# Mutating a minibinder against a Dabb family protein

The starting design is a 63-residue minibinder that rests its strands against a Dabb family protein from Cytophagales.

Target: MKKNLTLWVVLILTAGFANAQSTTPTRLLRHIVLLTFKEGAPASGIKEVDDSFRNLSVKLKQVKAYETGTVLAEGQSKTITHVYTLGFTSEQDLAGYGASPEHQQHIKIGVSIIERGQAIDYWTTTDPAPSKH

Starting design: DIEKVLEERKNEDYDYYLKETFYNDDGEEYYLIPVYSKSNPSASGYAIAKKEGDSYKFFYVRY

Predicted structure:
């Protein structure tokens, strides 16, 4: 009886290990920010805003994913728009991000060069594409 | 007076108060204003204000 119980425990652990590469979807709560900078905004000021987002994404453990980019120019636009895409695993973590002292300091960066901002929040509905290492 | 303007903006649902005065690199004065909604706390956030002439310009922050 004792030998059989030990064997069962080992088999259960092996079966659990075989499922380690589960295809279970990973859902993210995306917080997407579009910031349009004023015409003529200095590149150094824009960099400060970019650096502030990156630093915040590193400091706050709630931020599970981060990427940024420049919106592709369309026509004769004289302004630059950056996109900042953050990922969270819960609404609680997104709220914690917004309420953090680090976030309060972050929102002061670039106040003189930002013309407008927009934020979009949504849950992903499919798995993220496989990443390259 | 920013505090007087904020007091006038309060209503049954929204509360506004001056948390901090801060300055950009050029010495321009800005005001950090938490915004709290009683009926929908998840809509709470921040405004940043700057004086322009005799009035204040408000920027709502969700980033």
């Amino acid at each position: 009886m004792k030998k059989n119980l030990t064997l069962w425990v080992v088999l259960i652990l092996t079966a659990g290990f075989a499922n380690a590469q589960s295809t279970t979807p990973t859902r993210l709560l995306r917080h997407i920010v579009l910031l349009t900078f004023k015409e003529g905004a200095p590149a150094s000021g824009i960099k400060e805003v970019d650096d502030s987002f990156r630093n915040l994404s590193v400091k706050l453990k709630q931020v599970k994913a981060y990427e940024t980019g420049t919106v592709l120019a369309e026509g004769q636009s004289k302004t630059i728009t950056h996109v900042y895409t953050l990922g969270f695993t819960s609404e609680q973590d997104l709220a914690g991000y917004g309420a953090s002292p680090e976030h309060q300091q972050h929102i002061k960066i670039g106040v003189s060069i930002i013309e407008r901002g927009q934020a979009i929040d949504y849950w992903t509905t499919t798995d993220p594409a496989p990443s390259k290492h | 007076d920013i505090e007087k303007v904020l007091e006038e903006r309060k209503n049954e649902d929204y509360d506004y108060y001056l948390k901090e005065t801060f300055y950009n690199d050029d010495g321009e004065e800005y005001y950090l204003i938490p915004v709290y909604s009683k009926s929908n706390p998840s809509a709470s956030g921040y405004a940043i204000a700057k004086k322009e002439g005799d009035s204040y310009k408000f920027f709502y922050v969700r980033y």

The binder's strands cover the target's Q104, I107, K108 and V111, while its last residue, Y63, reaches a largely hydrophobic pocket. All structures and outcomes here are computed predictions, not assay results. Each round is compared with the working design, the best so far.

## Round 1: E28N, Y63M

Q: Binder E28 grazes target S112, and Y63 lies against target V33, L35, F53, I107 and I114. How do E28N and Y63M change affinity?

A: They probably leave it unchanged, so neither is kept. N28 makes no lasting contact. M63 still touches target L35, F53 and I107, suggesting the pocket does not require a ring.

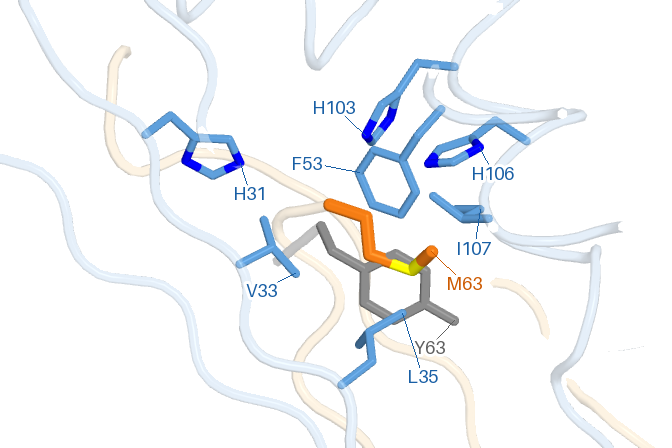
Y63M near target L35, F53 and I107, with the old side chain gray, the new one orange and the target blue. Dashes in these pictures mark polar contacts in a single prediction; some don't hold up in repeat predictions, and the text doesn't count them.

## Round 2: K19W, E20Q, F22D, Y63H

Q: Binder K19 touches target Q104, E20 pairs with target K108, F22 covers target K108 and V111, and Y63 occupies the pocket. Is binding gained or reduced with these mutations?

A: Predicted binding is reduced, and they are dropped. No reliable pose emerges. Removing a salt bridge and placing a charge beside valine are both plausible costs.

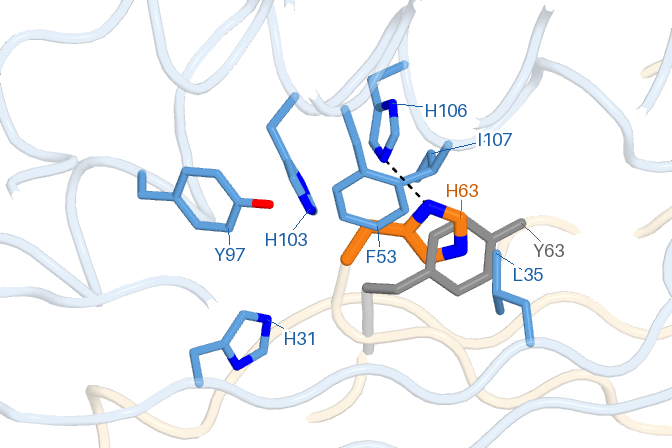
Y63H among target H31, F53, H103 and H106.

## Round 3: S42A, A43R, I48A, Y63Q

Q: Binder S42 and A43 have no stable contacts, I48 touches target I107 and V111, and Y63 sits in the pocket. Can I order these mutations without worrying about losing binding?

A: By prediction, yes: binding should improve, and this becomes the working design. The pose shifts. A42 meets target E91 and L94, R43 forms a salt bridge with target D121, and A48 only brushes target V111. Q63 hydrogen-bonds to target H106, and through its backbone to target H31 and Y97. The added polar pairings may help, but no single mutation can be credited.

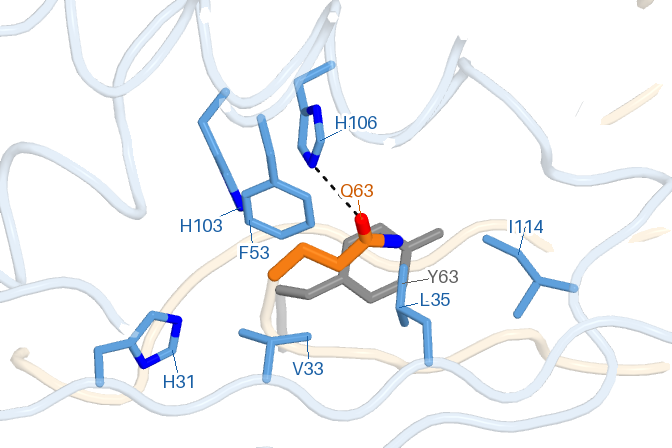
Y63Q beside target H31, L35, F53 and H106.

## Round 4: E20K, L32F, R43L, F59V

Q: Binder E20 bonds with target Q104 and K108, L32 touches target Q104 and I107, R43 pairs with target D121, and F59 skims target V111. Do these mutations strengthen binding?

A: No, predicted binding gets far weaker, and they are discarded. The pose is uncertain, but both salt bridges lose their binder partners, and K20 could repel target K108.

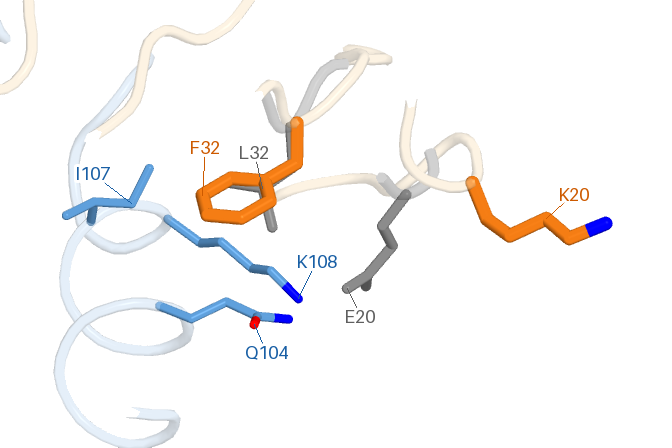
L32F and E20K, overlaid on the earlier pose, near target Q104, I107 and K108.

## Round 5: K19H, R43S, R62K, Q63Y

Q: Binder K19 touches target Q104, R43 and R62 both pair with target D121, and Q63 bonds to target H106. Would you expect these mutations to help engagement?

A: No, they should hinder it greatly, and none is kept. The model cannot place this binder with confidence. Tyrosine 63 fitted the starting pose, so the cause may be losing both arginines, or a pose that now suits it less.

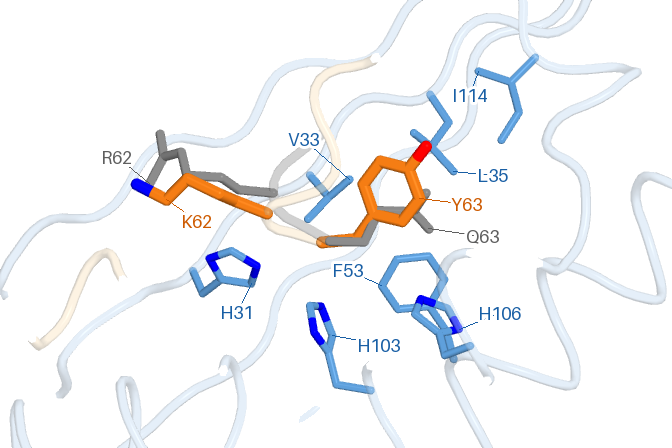
Q63Y and R62K near target H31, F53 and H106.

## Round 6: K19M, L32V, P41A, A42S

Q: Binder K19 and L32 touch target Q104, with L32 also on target I107. P41 brushes target A95, and A42 meets target E91 and L94. With these mutations, would the binder be poorer?

A: Yes, it is predicted to be poorer, so the working design stays. M19, A41 and S42 keep the same partners, while V32 moves to target K108. These small changes do not clearly explain the drop.

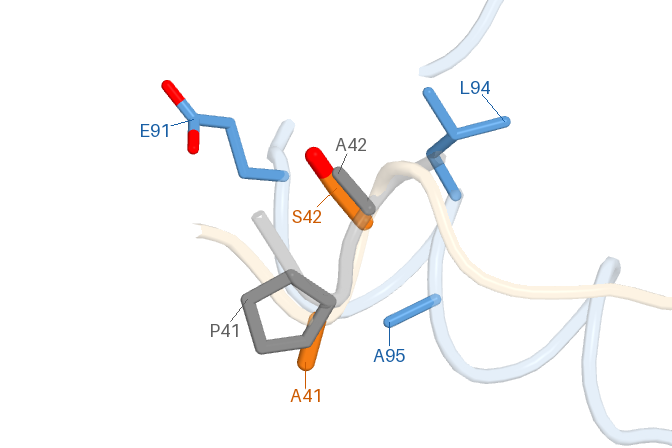
A42S and P41A beside target E91, L94 and A95.

## Round 7: K19Y, Q63F

Q: Binder K19 rests on target Q104, and Q63 contacts target L35, F53 and H106. How do K19Y and Q63F change affinity?

A: They probably lower it, and are rejected. Y19 hardly reaches target Q104, and binder E20 loses its hydrogen bond there. F63 leaves target F53 and H106 for G117, Q118 and A119. The lost hydrogen bonds may contribute.

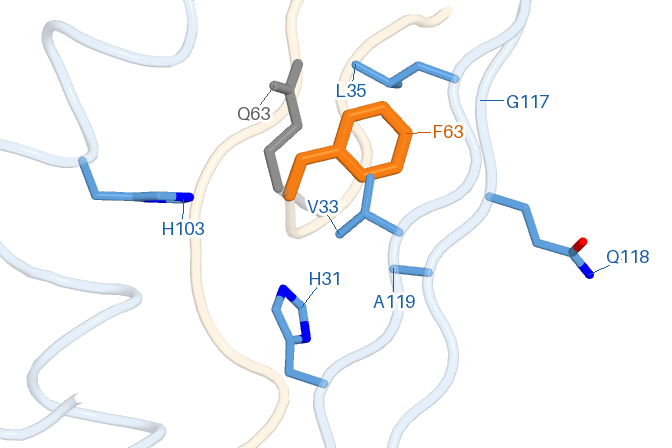
Q63F near target V33, L35, G117 and A119.

## Round 8: N24Y, Q63T

Q: Binder N24 skims target S112, and Q63 hydrogen-bonds to target H106. Is binding gained or reduced with N24Y and Q63T?

A: Neither; predicted binding holds, and the working design stays. Y24 spreads over target I109 to S112, bonding to the G110 backbone. T63 keeps its backbone bonds and touches target V33, but loses H106. Gains at one site may offset losses at the other.

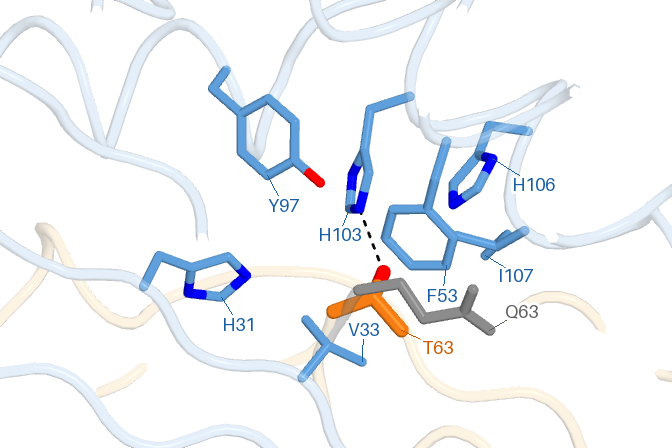
Q63T near target H31, V33 and Y97.

## Round 9: K19P, P34F

Q: Binder K19 touches target Q104, while P34 has no lasting contact. Can I order K19P and P34F without worrying about losing binding?

A: Yes, binding is expected to improve, and both are carried forward. P19 makes no stable contact, but F34 settles on target A99. A ring covering that small helix residue is a plausible gain, though either proline change could also reshape the backbone.

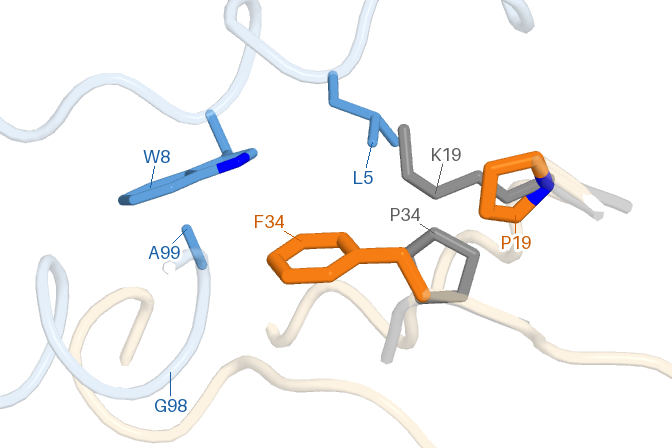
P34F and K19P, with the old binder overlaid on the new pose, and target L5, W8, G98 and A99.

## Round 10: L32S

Q: Binder L32 lies against target Q104 and I107. Does L32S strengthen binding?

A: Yes, it strengthens predicted binding and joins the working design. S32 hydrogen-bonds to target Q104, and binder Y46 gains a backbone bond to target G98. Binder E20 loses its salt bridge with target K108, and Y46 leaves target I107. A small polar residue probably suits the glutamine and lets the strands settle differently.

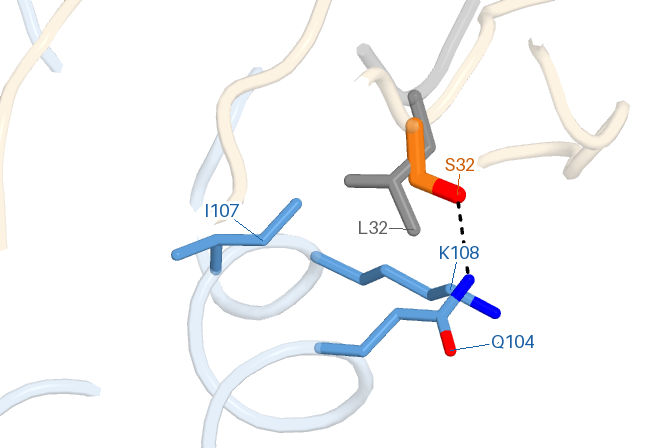
L32S beside target Q104, I107 and K108.

## Round 11: F22T, R62Y

Q: Binder F22 covers target K108 and V111, and R62 rests on target A119. Would you expect F22T and R62Y to help engagement?

A: No, they should hinder it severely, and both are dropped. T22 retains only target K108. Y62 touches target H31 and A119, with a backbone bond to H31, while binder Q63 stops packing against target H106. Uncovering V111 or disturbing the tail could be responsible.

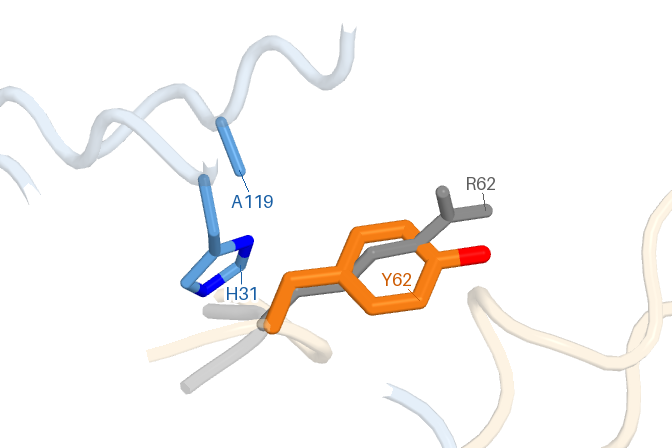
R62Y near target H31 and A119, with the old binder overlaid on the new pose.

## Round 12: F22Y, A42E, R43G, R62A

Q: Binder F22 covers target K108 and V111, A42 meets target E91, R43 binds target A119 and D121, and R62 touches A119. With these mutations, would the binder be poorer?

A: Yes, far poorer by prediction, so none is kept. There is no dependable pose. E42 could repel target E91, and neither arginine remains near the acidic D121.

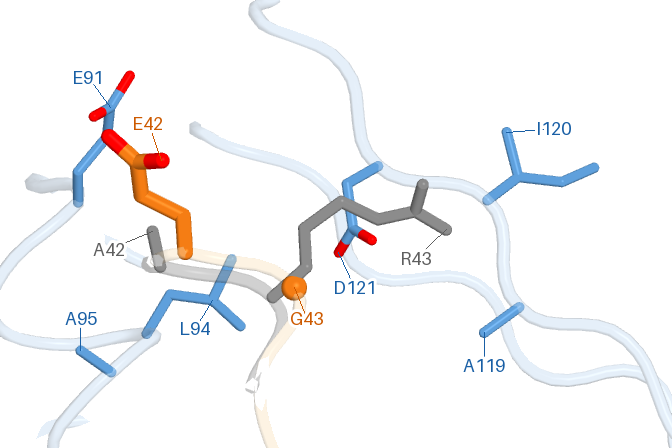
A42E and R43G, overlaid on the earlier pose, near target E91, A119 and D121.

## Round 13: N11D, F34K

Q: Binder N11 has no stable contact, and F34 covers target A99. How do N11D and F34K change affinity?

A: They probably lower it, and are set aside. Neither new residue holds a contact, and binder Y46 loses its bond to target G98. With position 11 off the interface, losing the ring is the likelier cause.

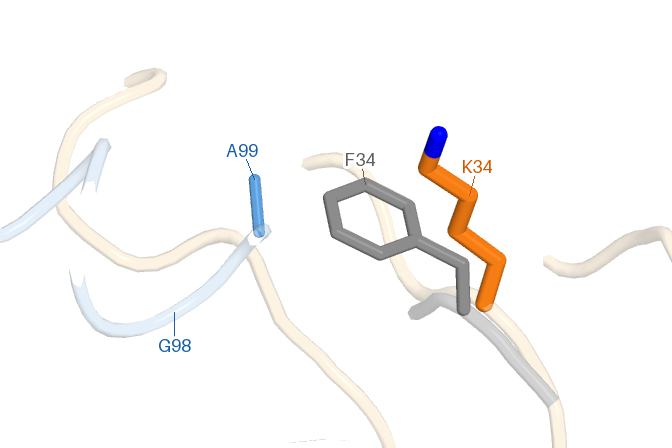
F34K near target G98 and A99.

## Round 14: V61L

Q: Binder V61 lies on target G117. Is binding gained or reduced with V61L?

A: Neither; it is predicted to stay level, and valine remains. L61 touches target I114 and R116 instead, apparently trading one modest contact area for another.

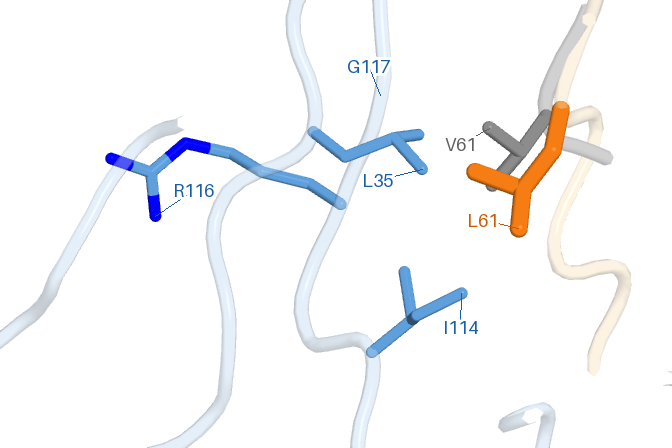
V61L near target I114, R116 and G117.

## Round 15: F22Y, S32Q, Y46S, A48S

Q: Binder F22 covers target K108 and V111, S32 bonds to target Q104, Y46 contacts target G98, A99 and Q104, and A48 grazes target I107 and V111. Can I order these mutations without worrying about losing binding?

A: No, binding likely drops sharply, and they are discarded. Y22 loses target V111, and S46 gives up its earlier partners for target I107. Q32 bonds to the target Q104 backbone and touches I107, while S48 skims V111. Binder E20 switches from target Q104 to K108. Reduced aromatic cover probably contributes.

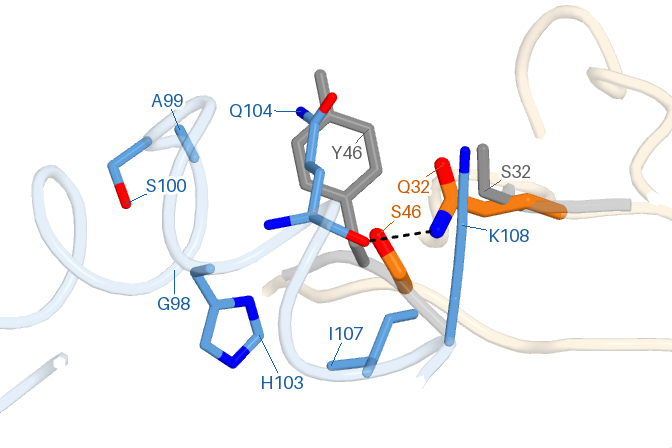
Y46S and S32Q near target G98, A99, Q104 and I107.

## Round 16: D25K

Q: Binder D25 has no lasting contact. Does D25K strengthen binding?

A: No, predicted binding stays about the same, and it is not adopted. K25 forms a salt bridge with target E48, but such a pair on a peripheral loop may add little in water.

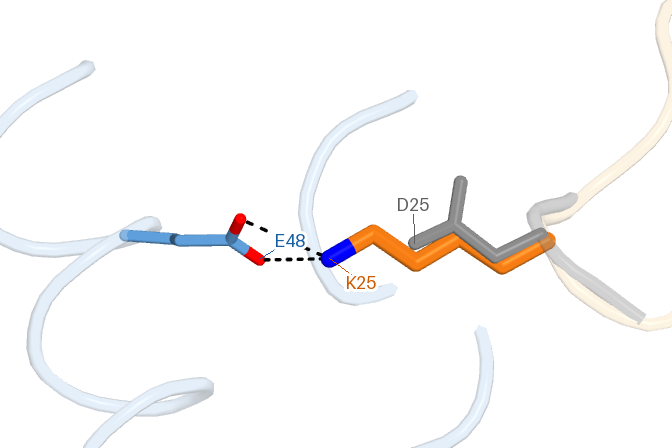
D25K beside target E48.

## The final design

The best design comes from round 10 and carries K19P, L32S, P34F, S42A, A43R, I48A and Y63Q. It is predicted to bind far better than the start, with a confidently modelled interface.

Final design: DIEKVLEERKNEDYDYYLPETFYNDDGEEYYSIFVYSKSNPARSGYAAAKKEGDSYKFFYVRQ

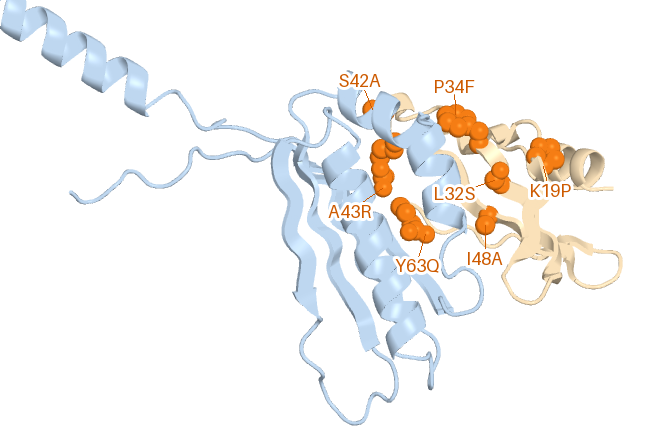
The final complex, with the target pale blue, the binder pale orange and the changed side chains as orange spheres.

## What this target wants

Along the target's helical face, the predictions favor aromatic cover: binder F34 and Y46 over target A99, and F22 and Y30 over target V111. Target Q104 suits hydrogen-bonding partners, namely binder E20 and a small serine at 32, the only improvement traced to a single mutation.

They also favor binder R43 against target D121, a small A42 beside target E91, and Q63 in the pocket, where it combines packing with bonds to the histidines and Y97.

Avoid replacing binder F22, R43 or R62: every variant that replaces one of them fares worse, though always alongside other mutations. Like charges facing target K108 or E91, and lysine at binder position 34, also appear only in designs predicted to be weaker. Extra contacts from binder positions 25 and 61 bring no predicted gain.